# Designing a nanobody against the S1 domain of dhx8

The target is the S1 motif domain of the ATP-dependent RNA helicase dhx8 from Dictyostelium discoideum.

Target sequence: YKIYDGKVSSINDYGCFVTLEGIAGRRDGLVHISQILSGRTKLNHPSDVVKRNQQVKVKILSVASSKISLSMK

Starting nanobody (VHH): QVQLVESGGGLVQAGGTLKLSCAASGSDSDFLVMAWYRQAPGKQRELVASIAFDGGTYYADSVKGRFTISKDNAENTLYLRMNSLKPEDTAVYYCKAVPWDSDGDGHYWGQGTQVTVSS

In silico complex, binder last:
Amino acid sequence: YKIYDGKVSSINDYGCFVTLEGIAGRRDGLVHISQILSGRTKLNHPSDVVKRNQQVKVKILSVASSKISLSMK
Amino acid sequence: QVQLVESGGGLVQAGGTLKLSCAASGSDSDFLVMAWYRQAPGKQRELVASIAFDGGTYYADSVKGRFTISKDNAENTLYLRMNSLKPEDTAVYYCKAVPWDSDGDGHYWGQGTQVTVSS
Repeated sequence: YKIYDGKVSSINDYGCFVTLEGIAGRRDGLVHISQILSGRTKLNHPSDVVKRNQQVKVKILSVASSKISLSMK
Repeated sequence: QVQLVESGGGLVQAGGTLKLSCAASGSDSDFLVMAWYRQAPGKQRELVASIAFDGGTYYADSVKGRFTISKDNAENTLYLRMNSLKPEDTAVYYCKAVPWDSDGDGHYWGQGTQVTVSS
């Protein structure tokens, strides 16, 4: 599993969007809340563990058309 | 344009079971996320459960272990099976769909279906 650097571009109750770095063209992907590493934090909302503009490391789970499914786990 | 139509709500006794359906129709019915929300009188709408296109699920703590979200991709229909219902589950339940072309801003809502749980 290749790990990419990315930046959190938006946060919703169902997950967060991440803009991937080091990839040609601007590529955004979704980290669904089920794929956010919660550790010891009780995860009721993605903002419990991430914030806008935060630098994150992610794995690509799948690619469909122009959108990418990501994991922080 | 996408339409979401919820059904399966109604009046049920505490401890009962209901299964909600959300049928998606329209030209762009392939979704990144689908979810169930609910709004009780005088309260803000809250996320109940969500399912990502890859099958990952999330449940609010108040429903975990009692509710099950699922999606039938062939019928493009989202379900919420609600077991062990409590009076505090009484609310209008809404279906939400997030399309693939969303940058986090786009989404569709259904008009809602009422669930009433009597003691």

The site spans target strands carrying F17, L30, H32, K67 and S69, a short helix from I33 to Q35, and loops bearing D13, Y14, R27, D28 and K42. Numbering runs sequentially along each chain, without an antibody scheme.

All structures and binding effects here are model predictions, so experiments might show something different. Each step makes substitutions in the incumbent, the best binder so far, and is judged against it.

## Step 1: S102W

Problem: Is it true that S102W would leave predicted binding unaffected?

Solution: Yes, essentially unaffected, so the incumbent stays. The CDR3 serine only grazes target F17, whereas tryptophan lies against target F17, D28 and K67. Extra contact alone does not guarantee a gain.

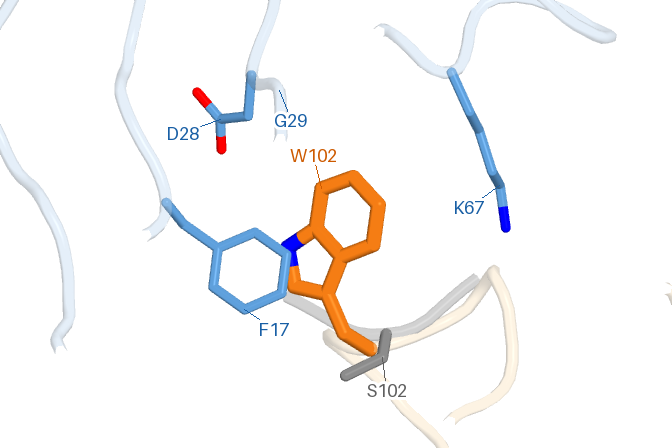
S102W near target F17, D28 and K67, with the old side chain gray, the new one orange and target residues blue. In every panel, a dashed line is a polar contact in that particular model; the description keeps to bonds found in a majority of the models.

## Step 2: L32I and V33L

Problem: With L32I and V33L, would the modelled complex be more or less stable?

Solution: More stable, and both are carried forward. In CDR1, isoleucine keeps leucine's contacts with target F17 and L30 and adds K67. At binder position 33, leucine retains target Y14 and also reaches L30. Binder F53 picks up target I68, and the backbone of binder D103 gains a hydrogen bond to target S10. Fuller coverage of a hydrophobic patch plausibly helps, though neither substitution is tested alone.

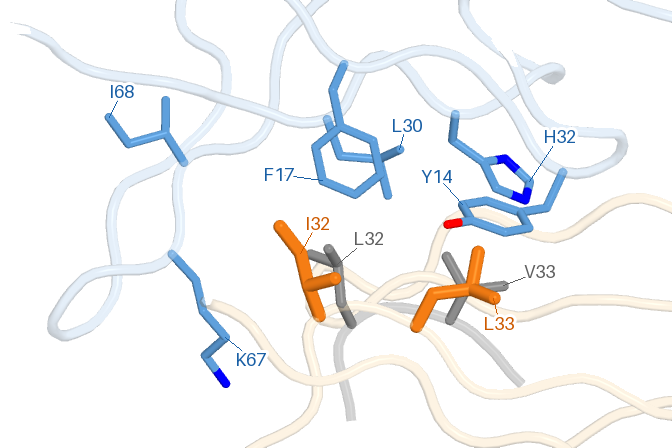
L32I and V33L near target Y14, F17, L30 and K67.

## Step 3: G56N and D105L

Problem: Are G56N and D105L likely to harm predicted binding?

Solution: No, they are likely beneficial, and both join the incumbent. The CDR2 glycine hardly meets target H32 and S34, while asparagine rests on H32 and hydrogen-bonds to target Q35. CDR3 position 105 has no lasting target contact before or after. The new polar bond is an appealing explanation, but the pair shares the credit.

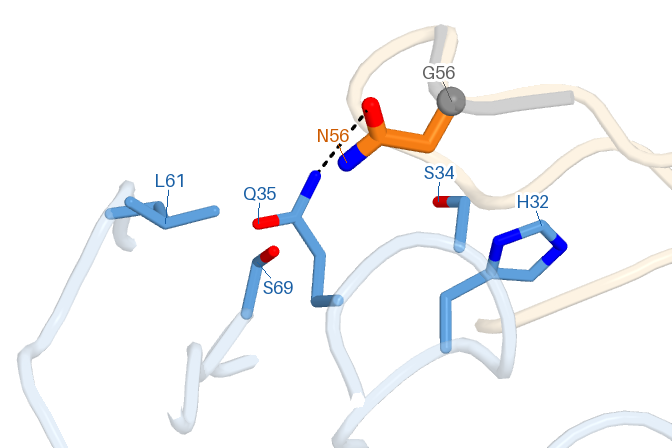
G56N near target H32, S34 and Q35.

## Step 4: A52D

Problem: Rate A52D as positive, negative or null for predicted affinity.

Solution: Positive, most likely, and it is kept. Both alanine and aspartate at this CDR2 position sit against target H32. A carboxylate may suit the polar histidine ring, but no new bond appears to explain the gain.

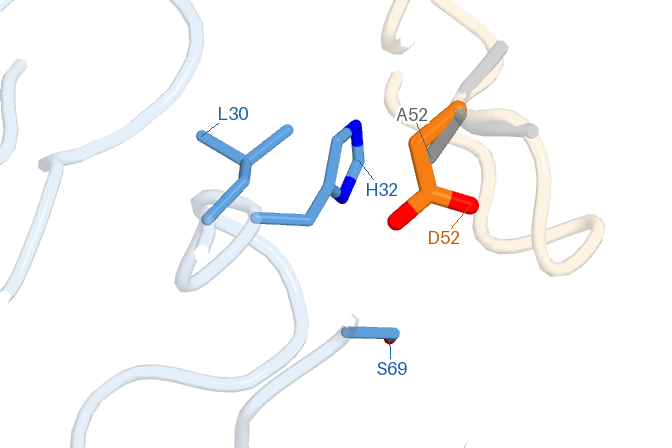
A52D near target L30, H32 and S69.

## Step 5: L33S and D103E

Problem: What is the predicted binding outcome of L33S with D103E?

Solution: A large reduction, and the incumbent stays. The variant cannot be placed reliably on the target. Binder L33 in the incumbent covers target Y14 and L30, which a small polar serine probably cannot do. The substitution at CDR3 D103, whose backbone bonds to target S10, may also contribute.

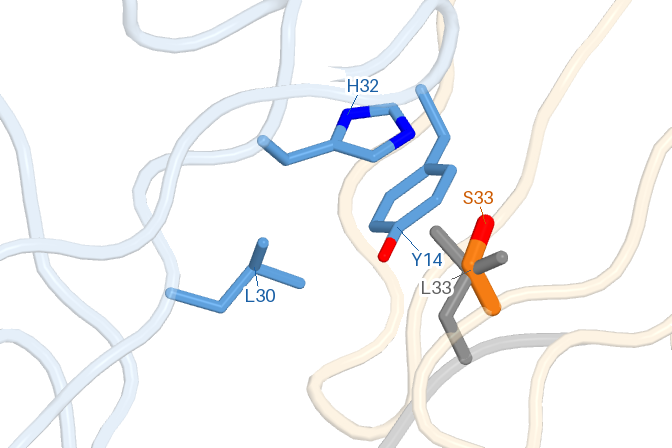
L33S near target Y14, L30 and H32.

## Step 6: N56S and T57Q

Problem: My colleague expects the N56S, T57Q variant to bind more poorly than the incumbent. Is that so?

Solution: Yes, the prediction agrees, and the pair is dropped. Serine keeps target H32 but loses the packing and hydrogen bond to Q35, perhaps because it is too short. Neighbouring CDR2 position 57 only brushes target H32 and S34 either way. Binder D54 also loses its hydrogen bond to target S69.

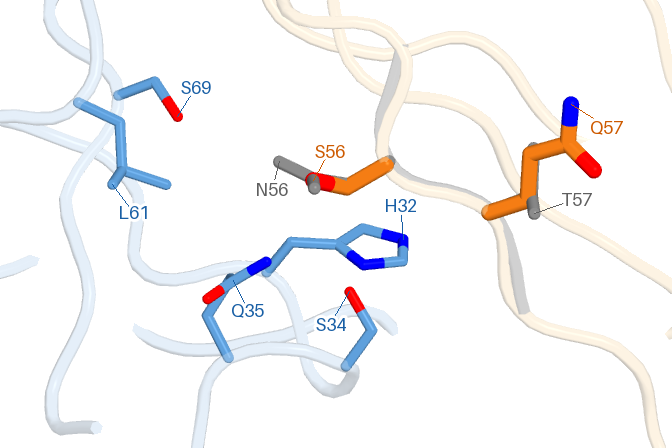
N56S and T57Q near target H32, S34 and Q35.

## Step 7: S50K and D103Q

Problem: Would S50K with D103Q leave predicted binding unaffected?

Solution: No, it would drop sharply, so neither is kept. No dependable binding arrangement emerges. In the incumbent, CDR2 S50 hydrogen-bonds to target H32, and the binder's D103 backbone to target S10. A long, charged lysine may not fit the serine's place, but the two effects cannot be separated.

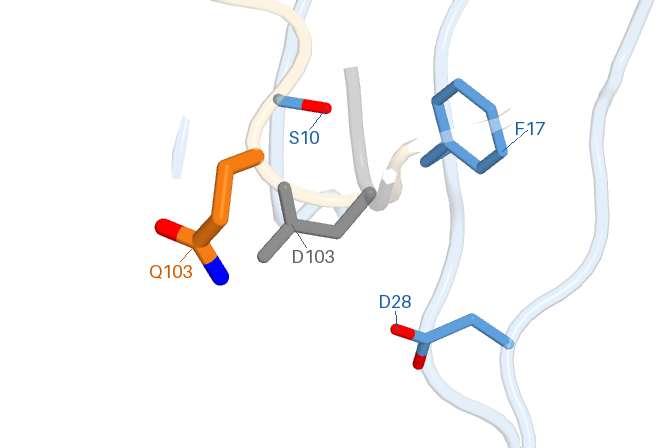
D103Q near target S10, F17 and D28.

## Step 8: S50I

Problem: If S50I went into the binder, would the modelled complex be more or less stable?

Solution: Much less stable, and the incumbent stays. This substitution alone leaves the binder without a credible placement. Isoleucine's side chain cannot make serine's hydrogen bond to target H32, and its branched bulk probably crowds the spot.

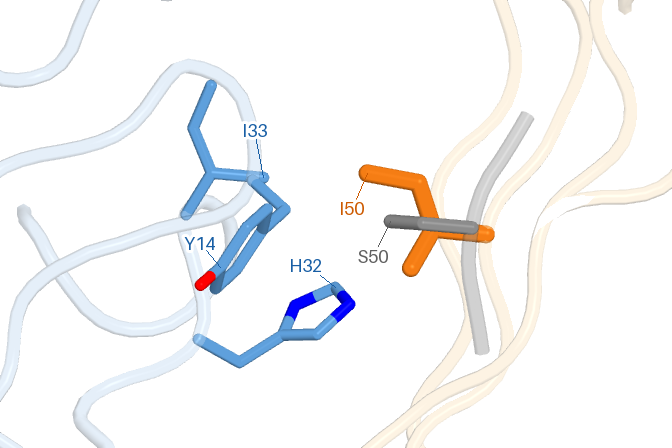
S50I near target Y14, H32 and I33.

## Step 9: S50N and T57G

Problem: Are S50N and T57G likely to be harmful to modelled binding?

Solution: Yes, likely harmful, and both are discarded. Asparagine preserves the hydrogen bond to target H32, and binder position 57 stays at the fringe. New hydrogen bonds involving backbone atoms link binder N56 to target H32 and binder Y58 to target L43, but framework L47 leaves target D13. The larger residue at 50 may shift the fit, or glycine may loosen CDR2.

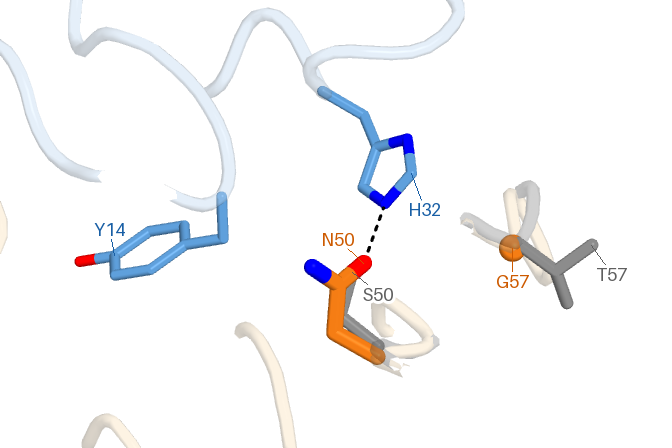
S50N and T57G near target Y14 and H32.

## Step 10: D54A

Problem: Is D54A positive, negative or null for computed affinity?

Solution: Null, most likely, so the incumbent keeps D54. This CDR2 aspartate hydrogen-bonds to target S62 and S69, which alanine scarcely reaches. Those bonds appear dispensable, perhaps because water serves the serines about as well.

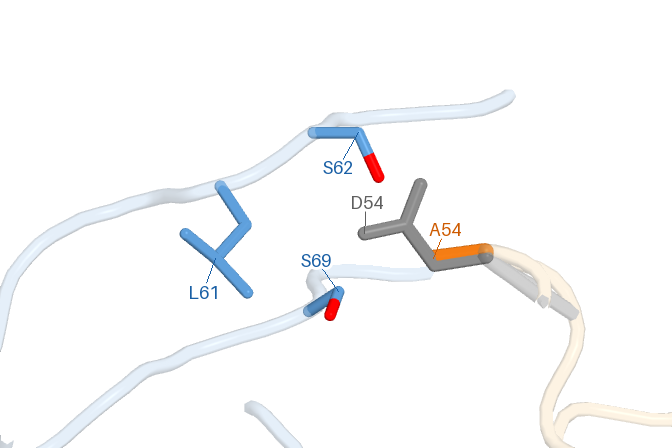
D54A near target L61, S62 and S69.

## Step 11: F31V and N56V

Problem: What do F31V and N56V do to predicted binding?

Solution: They bring a large reduction and are not kept. CDR1 position 31 only skims target K67 with either side chain. Valine at 56 still meets target H32 but loses Q35 and its hydrogen bond. Binder D52 leaves target H32 and binder D54 loses its bond to target S69, although binder L47 and Y58 gain target Y14 and H32 respectively. As in step 6, losing Q35 accompanies a decline, but F31V may share the blame.

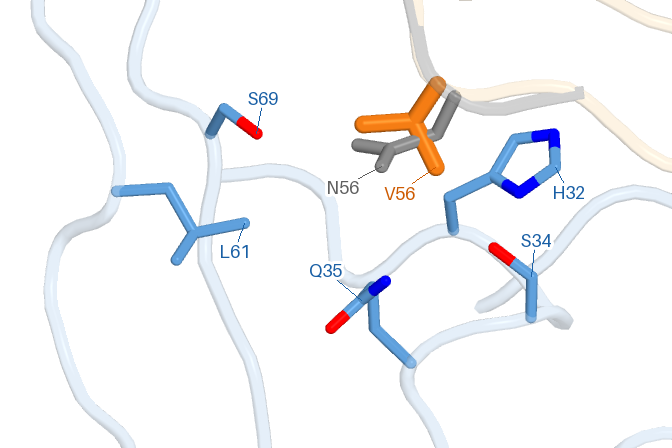
N56V near target H32, S34 and Q35.

## Step 12: S50Q and Y58W

Problem: Is my colleague right to expect weaker binding from S50Q with Y58W?

Solution: Yes, predicted binding is far weaker, and the incumbent stands. The variant finds no trustworthy docking position. Both substitutions enlarge CDR2 residues that touch the target, S50 at target H32 and Y58 at target I33, so crowding is a reasonable guess.

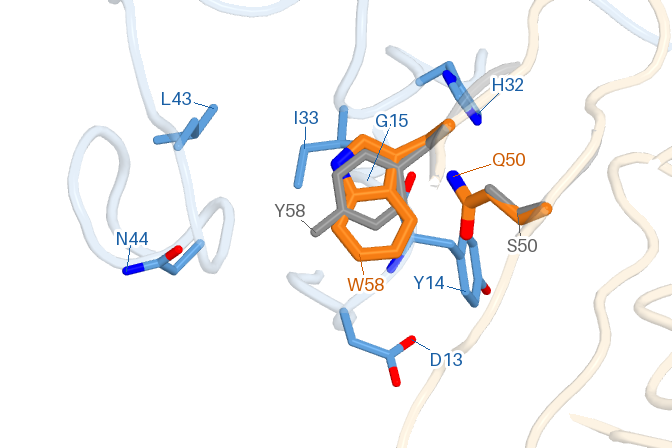
Y58W and S50Q, laid onto the earlier design's pose, near target Y14, H32, I33 and N44.

## Step 13: F31Y

Problem: Is it true that F31Y would leave modelled binding unchanged?

Solution: No, it would drop, so phenylalanine stays. Tyrosine loses the slight touch on target K67. Binder D30 also loses its packing and salt bridge with that lysine, and binder I32 leaves target F17. New contacts from binder D54 to target L61 and binder W100 to target I68 do not appear to compensate. The added hydroxyl may reposition CDR1.

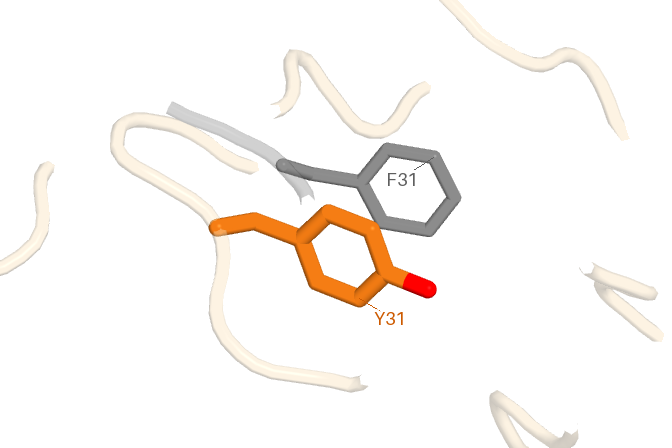
F31Y, with no target residue close enough to be drawn.

## Step 14: S50F and D103P

Problem: Would S50F with D103P make the predicted complex more or less stable?

Solution: Much less stable, and the pair is set aside. Phenylalanine trades the hydrogen bond to target H32 for packing on Y14, H32 and I33. Proline trades the backbone bond to target S10 for contact with F17 and D28. Meanwhile binder D30 comes off target K67, binder D52 comes off target H32, and binder D54 loses its bond to target S69. The new bulk may displace the surrounding interface.

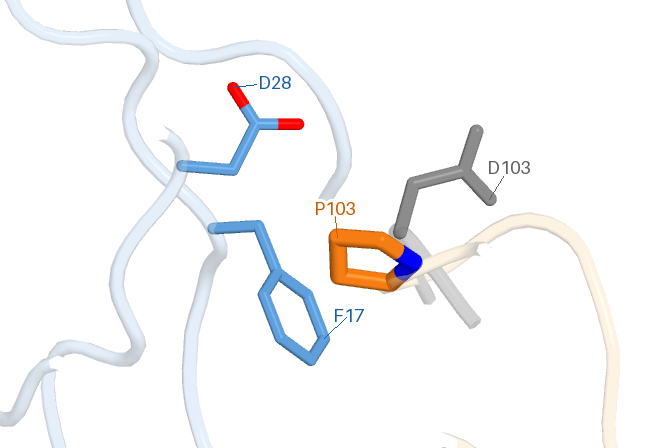
D103P near target F17 and D28.

## Step 15: Y58R and V98A

Problem: Are Y58R and V98A expected to harm binding?

Solution: Yes, likely very harmful, so the incumbent remains. The modelled placement becomes unreliable. Binder Y58 normally rests on target I33, and CDR3 V98 on target Y14. Swapping a ring for a flexible charge and shortening the valine could each weaken hydrophobic packing.

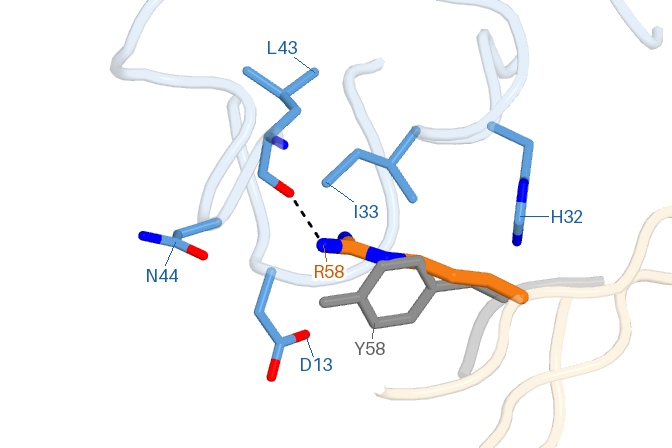
Y58R near target D13, H32, I33 and N44.

## Step 16: L33F and D103A

Problem: Rate L33F with D103A as positive, negative or null for predicted affinity.

Solution: Strongly negative, most likely, and neither is adopted. No convincing complex forms in the model. Phenylalanine may be too large for leucine's place against target Y14 and L30. As in step 5, however, binder D103, with its backbone bond to target S10, changes too, so the cause is uncertain.

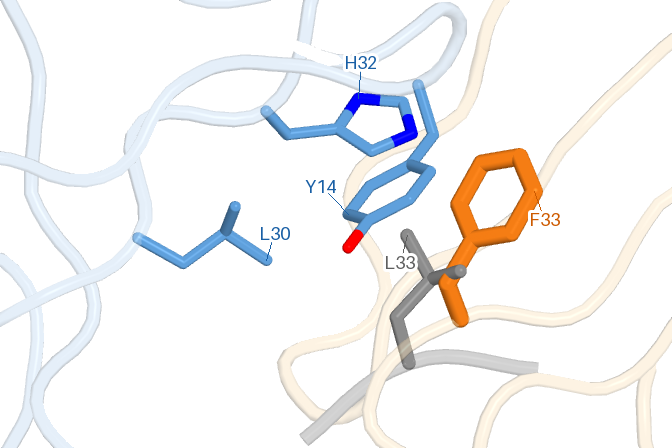
L33F near target Y14, L30 and H32.

## Step 17: I51L and P99K

Problem: What is the computed binding outcome of I51L with P99K?

Solution: An improvement, and both are carried forward. Neither CDR2 position 51 nor CDR3 position 99 holds a steady target contact before or after. Binder W100, however, moves from target K67 onto F17, R27 and D28, while the backbones of binder D103 and G104 release target S10 and N12. Removing proline may let CDR3 settle differently, though I51L could also contribute.

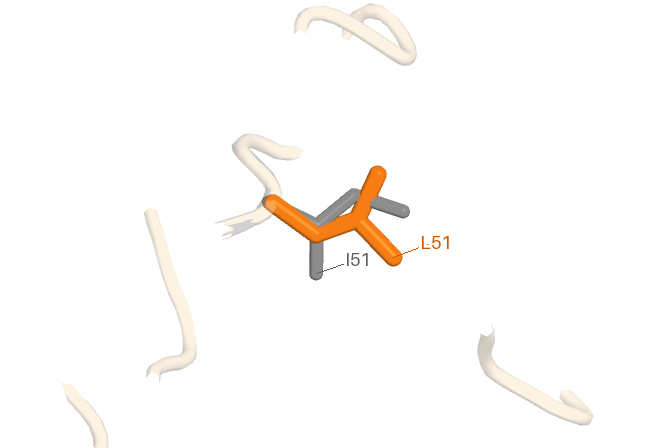
I51L, with no target residue near enough to be drawn.

## Step 18: Y58N and W100Y

Problem: My colleague thinks Y58N with W100Y is predicted to bind more poorly than the incumbent. Do you agree?

Solution: Yes, predicted binding falls, and the incumbent stays. Asparagine still touches target I33, though it is smaller and more polar. Tyrosine at 100 keeps target R27 and S66, adds K67 and hydrogen-bonds to the D28 backbone, but no longer packs on F17 or D28. The backbone of binder D101 also loses its bond to target R27. Reduced aromatic surface at either position could be responsible.

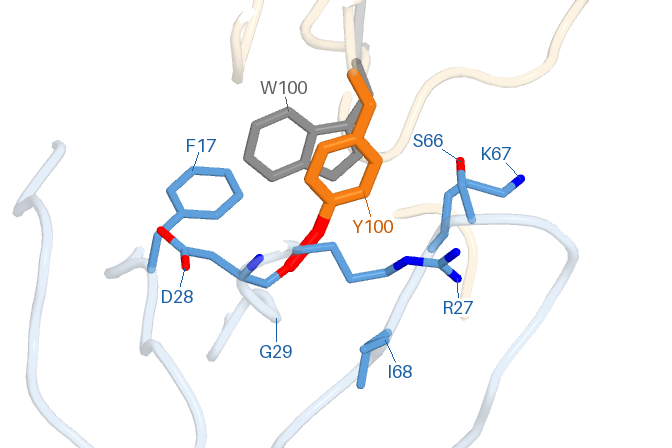
W100Y near target F17, R27, D28, S66 and K67.

## The resulting design

The best design comes from step 17 and carries L32I, V33L, I51L, A52D, G56N, P99K and D105L. It is predicted to bind far better than the starting nanobody, with a confidently modelled interface.

Final sequence: QVQLVESGGGLVQAGGTLKLSCAASGSDSDFILMAWYRQAPGKQRELVASLDFDGNTYYADSVKGRFTISKDNAENTLYLRMNSLKPEDTAVYYCKAVKWDSDGLGHYWGQGTQVTVSS

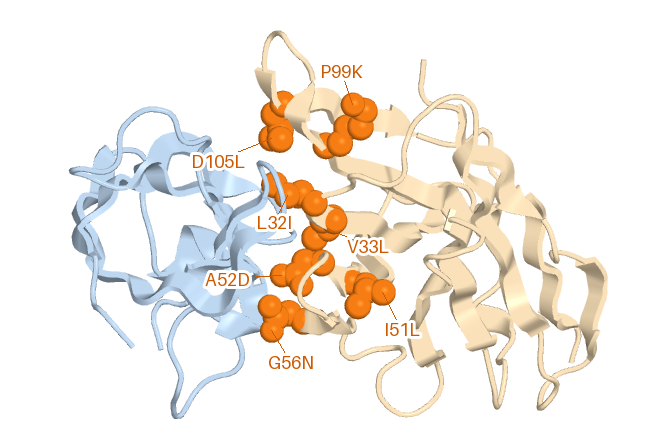
The whole final complex, with the target pale blue, the binder pale orange and side chains that differ from the start as orange spheres.

## What this target wants

The predictions favor hydrophobic cover for target Y14, F17 and L30, supplied by aliphatic binder residues I32, L33, V98 and L105 and the large ring of W100. They also favor keeping binder Y58 against target I33.

Around target H32 and Q35, they favor compact polar binder side chains: serine at 50, aspartate at 52 and asparagine at 56. The final model also has salt bridges from binder D30 to target K67 and binder D61 to target K42, and a hydrogen bond from binder Y37 to target D13, though none is tested directly.

The clearest thing to avoid is enlarging binder S50, since every variant that does so is predicted to bind more weakly. Tyrosine at binder position 31 is also disfavored, as are serine or phenylalanine at 33, on evidence from paired substitutions only. Binder positions 54 and 102 look more tolerant, and contacts added or removed there make little predicted difference.